# Mutations in an antibody Fv designed against a DUF985 protein

The target is a DUF985 domain-containing protein from Alcaligenaceae, possibly a single domain of it. The site combines strands and loops near the start of the chain with several central segments and the closing helix and tail.

Target sequence: MAALDLQPHPEGGHYREVFRSDLRVPFQGAQRSAGTSIYYLLAQGAHSAWHRIDADEVWCFHAGGALDLHVVLPDGGLLTHRLGDPLRHPGAVYQAVAPAGCWFAAELSDPDAFVLAGCVVAPGFDFAGFRLAAEADLADAVSRHGGWIRRLLGPAG

Starting Fv: VH: EVQLVQSGAEVKKPGESLKISCKGSGYEFTDYWIGWVRQMPGKGLEWMGIINPEISKTRYSPSFQGQVTISADKSISTAYLQWSSLKASDTAMYYCARSRLEYSPFNFWGQGTLVTVSS VL: DIVMTQSPDSLAVSLGERATINCKSSQSVLSSYFQVYFLAWYQQKPGQPPKLLIYWGSIRFSGVPDRFSGSGSGTDFTLTISSLQAEDVAVYYCQQVFSYPFTFGQGTKVEIK

Predicted starting complex, target first:
């Protein structure tokens, strides 16, 4: 972590911003960076807690084992992407998208492993569009998909 | 309901060993980090360290590194704090507590275990 | 180690009046990208274990009365009890969870005047 200059992520894991575009685009009545990118590390049994943002986030596998990216779709369905090296983990993909406005979370497929990923947000990340899920935000998902959904809540969980 | 139930009060002599326990129930034990906090009589809270029970990964405060052992047995949903040789200065209240994420606060606390070490 | 320093050490406040507790960190505990302080507040009533009040500097934990609020900027943080109740007699601790070891402040005792 010190060698990669990573710091704690509020949703879990560690991160470092590597890119924030100087280009600006109109977005929701304001100006927003055209895009941002971070390194994101999950290790030592960490998870990315249920959250949502107001822009699309692309997860790009870089190194390690595999993780499962869970997305609650607009119709209430659940979609899980396995992010990893498909040459080592059949069914894994190098890239997956958490769409704007959807609740999503991630967990390691093997809690003893790590995954380093890139997370690209377009238009660029702004904390004003970020929300960590409370238990009530996931009540329908828990009812439909089971109590394991609560397992990936953040500090309040 | 969530519970962290700690083992009972201990009265020990210097040089004795001790292992105190913290049993979690009402939630998925391995989803949470378990930490230990010392409170000496009339004093404040001191962070001792944490464990991820799923993978048995530990972190210690430098002040407690080598002085105690933090462990867990996930098959019985129990975390432990252990001394190989107690000192009179170990007299304190010891709390276990859980946090959901590695870098998050303790959102539930056990009732505490009073350890008294005197000759 | 990040040193957490609270002031005052003790505070006497009349029922229904405002109580203000300060905490200062020796280093930043801010995730600047997320604008989140890795800073928590706990209440410890006499003879009881601590209870979480506030996390991320300003977010009330579930079940905490809205008379409790947290704020801060830079390295200076404040817990405010807007209208002190009898049941609020306790010692209050701040804690950072940004960098190991996750240090507590020394505590602030709140009493009724």
């Amino acid at each position: 972590m010190a060698a990669l200059d990573l710091q704690p992520h509020p949703e879990g894991g560690h991160y470092r911003e590597v890119f924030r575009s100087d280009l600006r685009v109109p977005f929701q009545g304001a100006q927003r960076s055209a895009g941002t990118s971070i390194y994101y590390l999950l290790a030592q049994g960490a998870h990315s807690a249920w959250h949502r943002i107001d822009a699309d986030e692309v997860w790009c596998f870089h190194a390690g084992g595999a993780l499962d990216l869970h997305v609650v779709l607009p119709d209430g369905g659940l979609l899980t992407h396995r992010l990893g090296d498909p040459l080592r983990h059949p069914g894994a993909v190098y890239q997956a998208v958490a769409p704007a406005g959807c609740w999503f979370a991630a967990e390691l497929s093997d809690p003893d492993a790590f995954v380093l990923a890139g997370c690209v947000v377009a238009p660029g990340f702004d904390f004003a569009g970020f929300r960590l899920a409370a238990e009530a935000d996931l009540a329908d998902a828990v009812s439909r998909h089971g109590g394991w959904i609560r397992r990936l809540l953040g500090p309040a969980g | 309901e969530v519970q962290l139930v700690q083992s009972g009060a201990e009265v020990k002599k210097p040089g004795e060993s001790l292992k105190i326990s913290c049993k979690g129930s009402g939630y998925e034990f391995t989803d949470y980090w378990i930490g230990w906090v010392r409170q000496m009589p009339g004093k404040g809270l001191e962070w001792m360290g944490i464990i991820n029970p799923e993978i048995s990964k530990t972190r210690y405060s430098p002040s407690f590194q080598g002085q105690v052992t933090i462990s867990a047995d996930k098959s019985i949903s129990t975390a432990y704090l252990q001394w190989s040789s107690l000192k009179a200065s170990d007299t304190a209240m010891y709390y276990c507590a859980r946090s959901r994420l590695e870098y998050s606060p303790f959102n539930f606390w056990g009732q505490g275990t009073l350890v008294t070490v005197s000759s | 180690d990040i040193v957490m320093t609270q002031s005052p050490d003790s505070l006497a406040v009349s029922l229904g009046e405002r109580a203000t507790i300060n905490c200062k960190s020796s280093q930043s505990v801010l995730s600047s990208y997320f604008q989140v302080y890795f800073l928590a507040w706990y209440q410890q009533k006499p003879g009881q274990p601590p209870k979480l009040l506030i996390y991320w500097g300003s977010i009330r934990f579930s079940g905490v009365p809205d008379r409790f609020s947290g704020s801060g900027s830079g390295t200076d943080f404040t817990l405010t009890i807007s209208s002190l109740q009898a049941e609020d007699v306790a010692v209050y601790y701040c804690q950072q969870v940004f960098s190991y070891p996750f240090t507590f402040g020394q505590g602030t005792k709140v009493e009724i005047k």

All structures and effects on binding described here are model predictions, not laboratory measurements. Numbering is sequential along each chain rather than following an antibody scheme. Binder residues are marked VH or VL, and unmarked residues belong to the target. Each round mutates the running best and is compared with it.

Round 1. VH R59G removes a CDR-H2 side chain that hydrogen bonds to Q44. The variant is less likely to bind, by the model, and is dropped. No reliable complex emerges, but glycine cannot supply that bond and may also loosen the backbone.

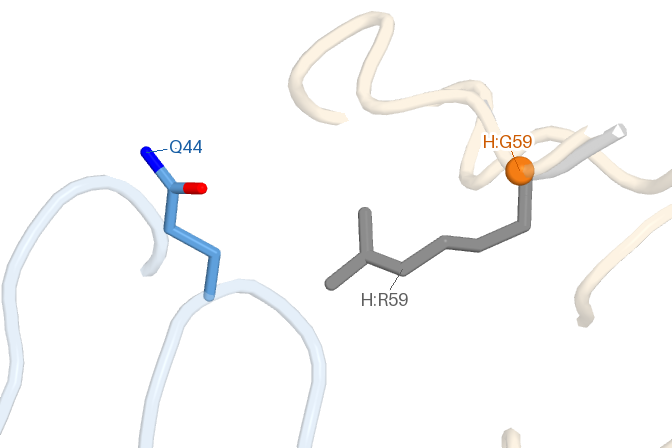
VH R59G beside target Q44, with the old side chain in gray, the new in orange and target residues in blue. In every panel, a dashed line is a polar contact in that particular model; a bond that most other predictions lack is treated as absent in the text.

Round 2. VH E102V changes a CDR-H3 residue that only grazes H14 and Q44, while VL W56A changes a CDR-L2 ring resting on P10, L132 and P155. Predicted affinity decreases sharply, and the starting design stays. The model cannot place the variant with confidence. Losing a broad ring that bridges distant target segments is the likelier cause, although neither mutation is tested alone.

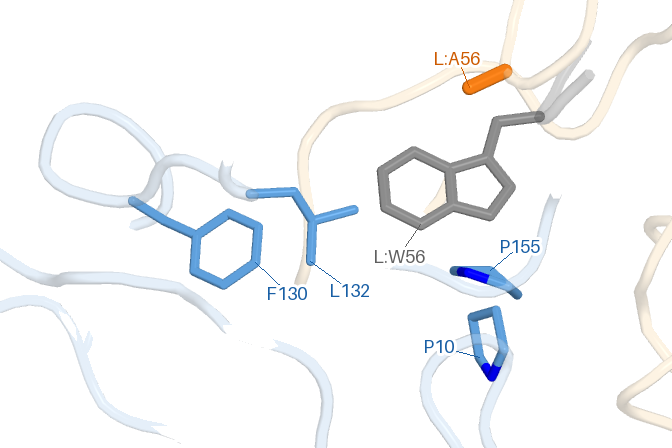
VL W56A with target P10, F130, L132 and P155.

Round 3. VH R100K and VH L101M alter neighbors in CDR-H3. The arginine lies against H47 and G154 and hydrogen bonds to the R151 backbone, and the leucine touches G12, H47, G154 and P155. Predicted affinity increases, and both mutations enter the running best. The lysine bonds to the backbones of R150 and R151 and runs along R151 and L153 to P155. The methionine trades G12 for E11, and VL S31 now meets P10. Slender, flexible side chains may fit this space more closely, but the round cannot apportion the gain.

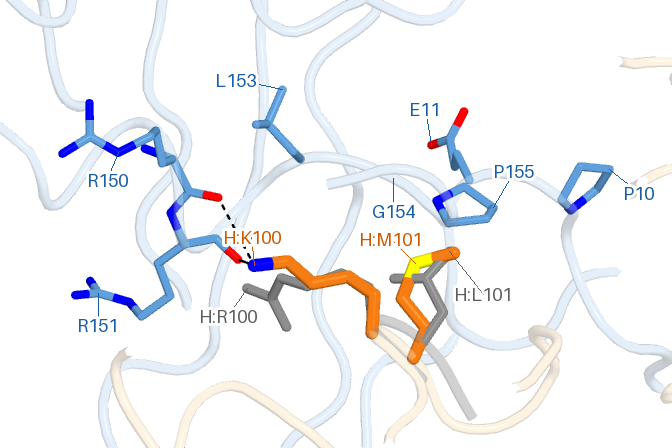
VH R100K and VH L101M with target E11, R150, R151 and L153 to P155.

Round 4. VL S31Y and VL S32F place aromatic rings in CDR-L1. The first serine touches P10 and hydrogen bonds to Y15, while the second brushes Q7 and Y15. By the model, this pair is much less likely to bind, so it is discarded. No dependable structure results. Two large rings plausibly crowd a loop that lies close to the target.

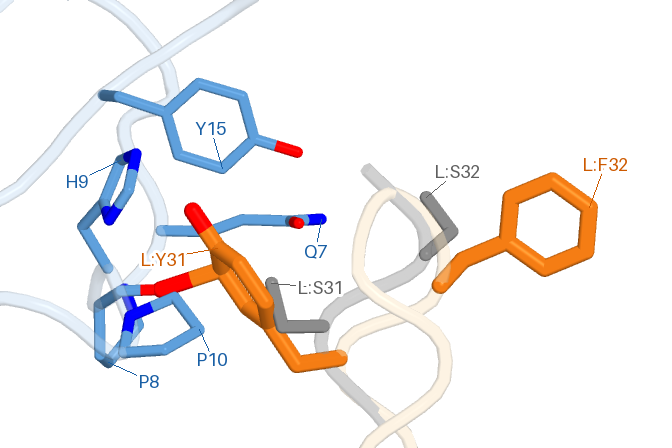
VL S31Y and VL S32F with target Q7 to P10 and Y15.

Round 5. VH K100R reverts the lysine that bonds to the R150 and R151 backbones. Predicted affinity is essentially unchanged, and the lysine is retained. Arginine regains its earlier contacts, with its positive charge close to that of R151. VL Y33 gains a hydrogen bond to E17 but leaves I38, and VL S31 leaves P10. Since either basic residue serves, VH L101M probably accounts for the gain in round 3.

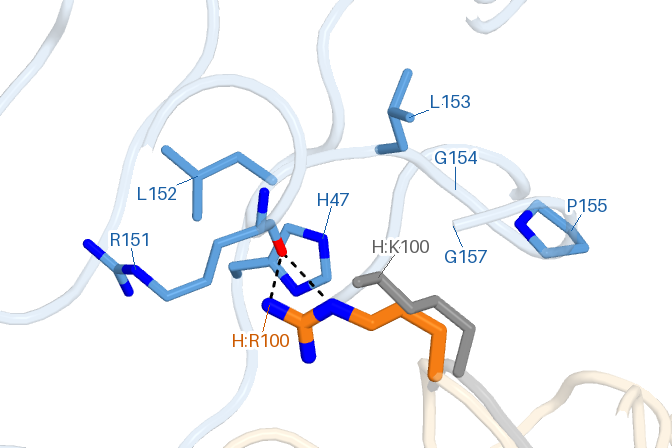
VH K100R with target H47, R151, G154 and P155.

Round 6. VH Y103I replaces a CDR-H3 tyrosine that sits against P8 and H14 and hydrogen bonds to the latter. A large decrease in predicted affinity follows, and the tyrosine stays. The binding geometry is left uncertain. Isoleucine, shorter and branched near the backbone, may be unable to reach both partners.

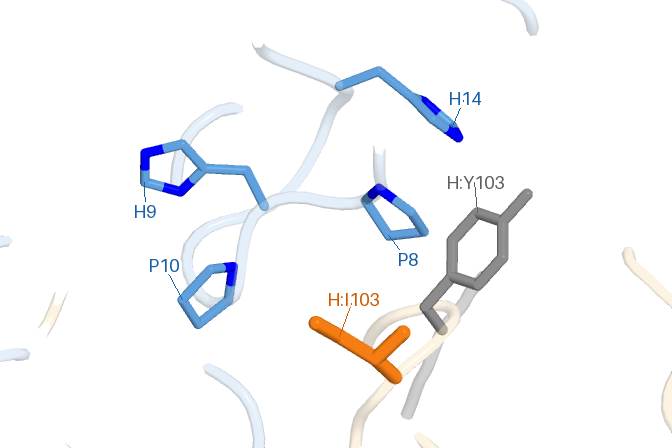
VH Y103I with target P8 to P10 and H14.

Round 7. VH N52T changes a CDR-H2 residue with only glancing contact to Q44 and G45 in the running best. It comes with VL Y55S, at a framework tyrosine covering P155 and A156. The model finds the variant far less likely to bind, and neither mutation is kept. Without a trustworthy complex the cause is unresolved, though serine would leave the tail's nonpolar surface largely uncovered.

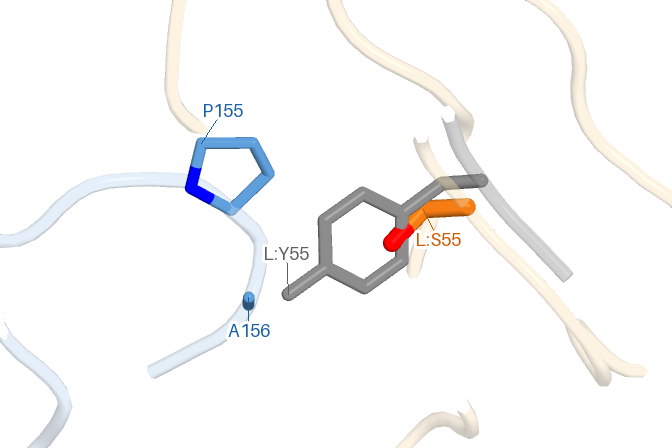
VL Y55S with target P155 and A156.

Round 8. VL F34M exchanges a CDR-L1 ring nestled among H9, P10, F125 and F130. Predicted affinity increases, making this the running best. Methionine keeps the same partners, VL F38 now reaches H9, and VL W56 reaches F130, although VH K100 stops packing against R151. A pliable hydrophobic chain may fill the same space while letting nearby rings settle closer.

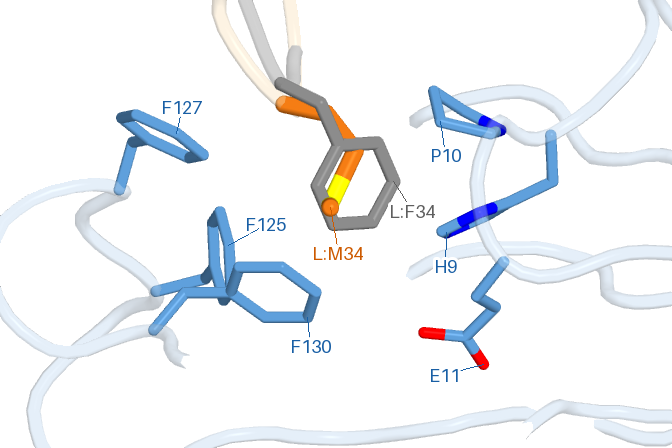
VL F34M with target H9, P10, F125, F127 and F130.

Round 9. VH Y103M again replaces the tyrosine that touches P8 and bonds to H14. Binding becomes much less likely, by the model, and the mutation is set aside. Methionine holds P8 but loses H14 entirely, and VL W56 parts from F130. In this background, the missing H14 contact is a plausible cause.

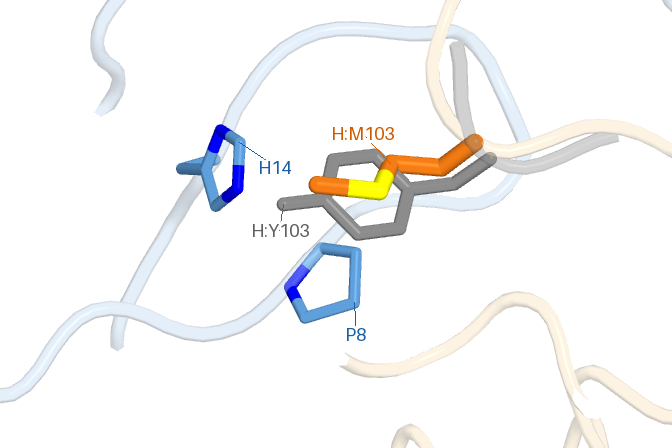
VH Y103M with target P8 and H14.

Round 10. VL F38W enlarges a CDR-L1 ring lying across P8, H9 and P10. Predicted affinity decreases, so phenylalanine remains. Tryptophan touches the same residues, but VL S31 loses its bond to Y15 and VL W56 loses F130. The extra bulk may nudge the surrounding loops out of position.

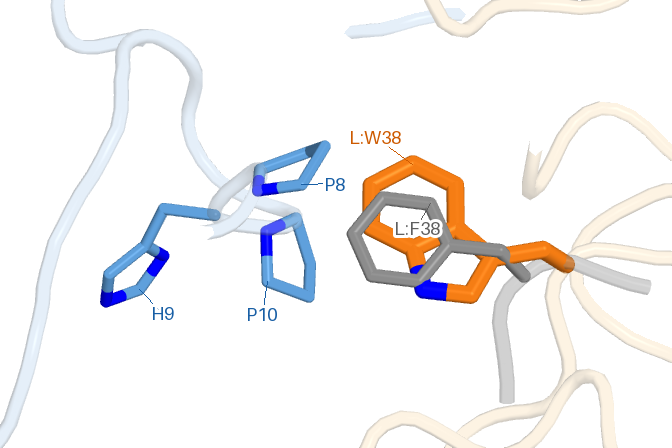
VL F38W with target P8, H9 and P10.

Round 11. VL F38L and VL Y55G remove the rings facing P8 to P10 and the tail residues P155 and A156, respectively. The result is far less likely to bind, by the model, and the running best stands. No convincing arrangement is found. Both proline-containing patches presumably lose aromatic cover, but the two effects cannot be separated.

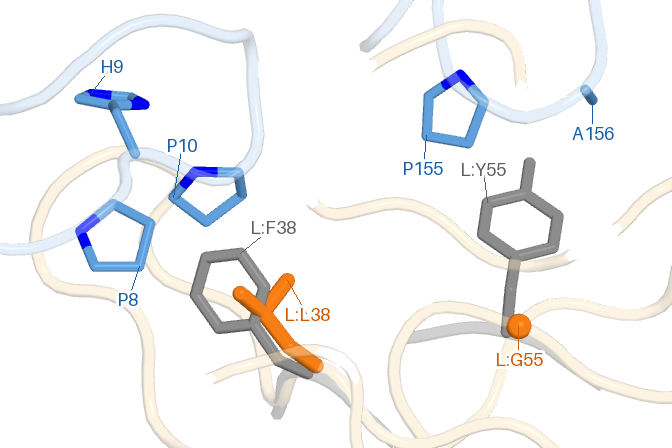
VL F38L and VL Y55G laid onto the earlier design's pose, with target P8 to P10, P155 and A156.

Round 12. VH Y103M, at the tyrosine contacting P8 and H14, is now paired with VL S31A, at the serine that touches P10 and bonds to Y15. Predicted affinity increases, and both mutations are carried forward. Methionine now reaches H14 as well as P8, and alanine keeps P10. VL S32 forms backbone hydrogen bonds with Q7 and Y15 and a further bond to Q7, while VL Y33 withdraws from Y15, I38 and F125. Only VL S31A distinguishes this variant from that of round 9. Removing the hydroxyl apparently lets CDR-L1 reseat in a way that accommodates the methionine, though the alanine is untested alongside the tyrosine.

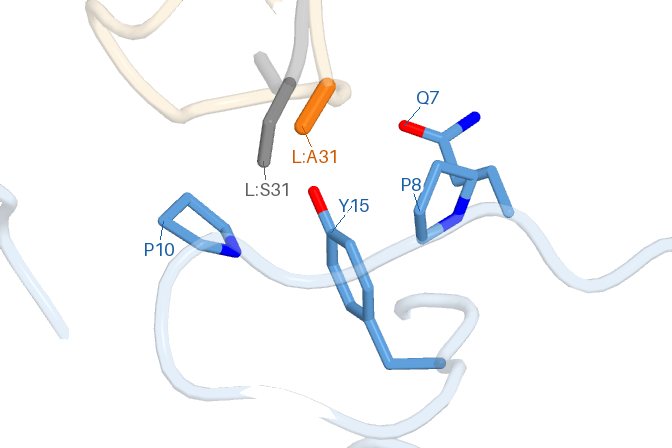
VL S31A with target Q7, P8, P10 and Y15.

Round 13. VL S32E alters the serine bonded to Q7 and Y15, and VL F38M alters the ring over P8 to P10. Predicted affinity decreases steeply, and the pair is rejected. Glutamate keeps only the backbone bond to Y15, the new methionine misses H9, and VH M103 loses H14. VL Y33 returns to Y15 and I38, evidently without compensating. Either mutation could be disturbing the fit along the Q7 to H9 strand.

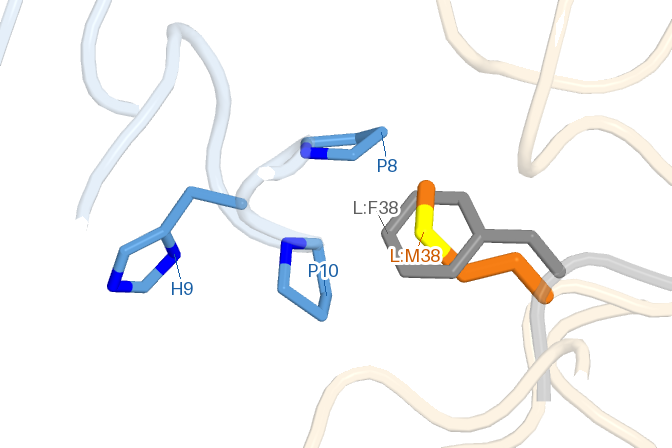
VL F38M with target P8, H9 and P10.

Round 14. VL F98M replaces a CDR-L3 ring resting on P8. The model rates the variant less likely to bind, and it is not adopted. Methionine merely skims Q7 and P8. VL S32 loses its bonds to Q7 and VH M103 loses H14, while VL Y33 regains Y15 and F125. A flat ring against the proline probably steadies these neighboring contacts.

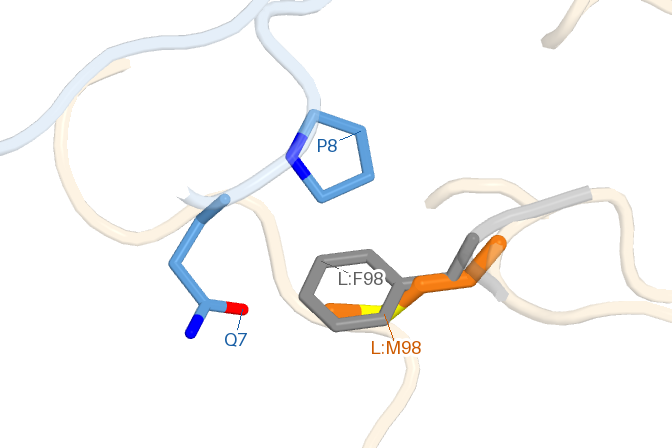
VL F98M with target Q7 and P8.

Round 15. VH M101L and VL A31S restore starting residues, replacing a methionine that contacts E11, H47, G154 and P155 and an alanine that contacts P10. Predicted affinity decreases greatly, and the running best is unchanged. The model settles on no credible complex. The result agrees with rounds 3 and 5, which favor VH M101, and with round 9, where VH M103 fares poorly alongside VL S31.

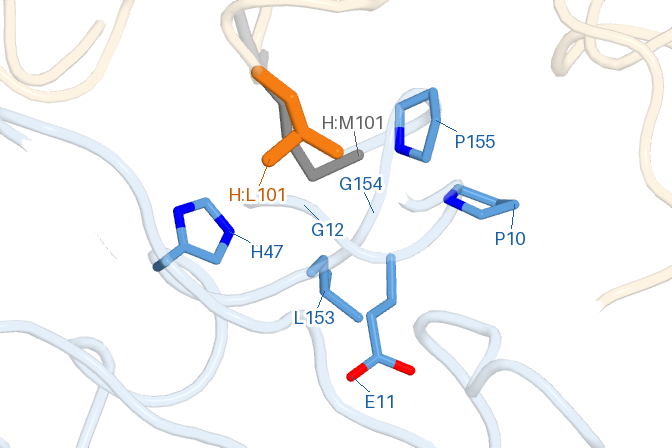
VH M101L with target E11, G12, H47, G154 and P155.

The best design overall comes from round 12 and carries VH R100K, L101M and Y103M with VL S31A and F34M. By the model it is far more likely to bind than the starting Fv, although its interface is predicted with only moderate confidence.

Final Fv: VH: EVQLVQSGAEVKKPGESLKISCKGSGYEFTDYWIGWVRQMPGKGLEWMGIINPEISKTRYSPSFQGQVTISADKSISTAYLQWSSLKASDTAMYYCARSKMEMSPFNFWGQGTLVTVSS VL: DIVMTQSPDSLAVSLGERATINCKSSQSVLASYMQVYFLAWYQQKPGQPPKLLIYWGSIRFSGVPDRFSGSGSGTDFTLTISSLQAEDVAVYYCQQVFSYPFTFGQGTKVEIK

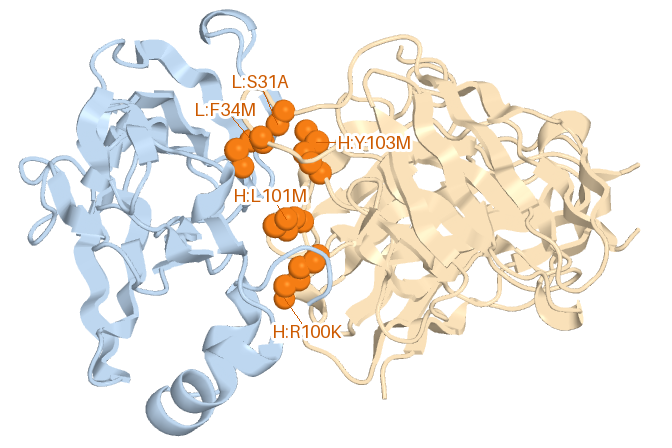
The final complex, with the target in pale blue, the binder in pale orange and side chains that differ from the start as orange spheres.

Against this target, the predictions favor aromatic cover for the exposed prolines: VL F38 and VL F98 at P8 to P10, VL W56 between P10 and P155, and VL Y55 on the tail, the last two judged only from paired mutations. Flexible methionine is preferred at VH 101, between E11 and P155, and at VL 34, beside F125. VH 100 accepts lysine or arginine bonded to the R151 backbone. VH 103 should reach both P8 and H14, which tyrosine does and methionine manages alongside VL A31. Small residues suit VL 31 and 32, with VL S32 bonding to Q7 and Y15. The predictions argue against bulk at those two positions, a larger ring at VL 38, isoleucine at VH 103, glycine in place of VH R59, and stripping the rings that face the prolines.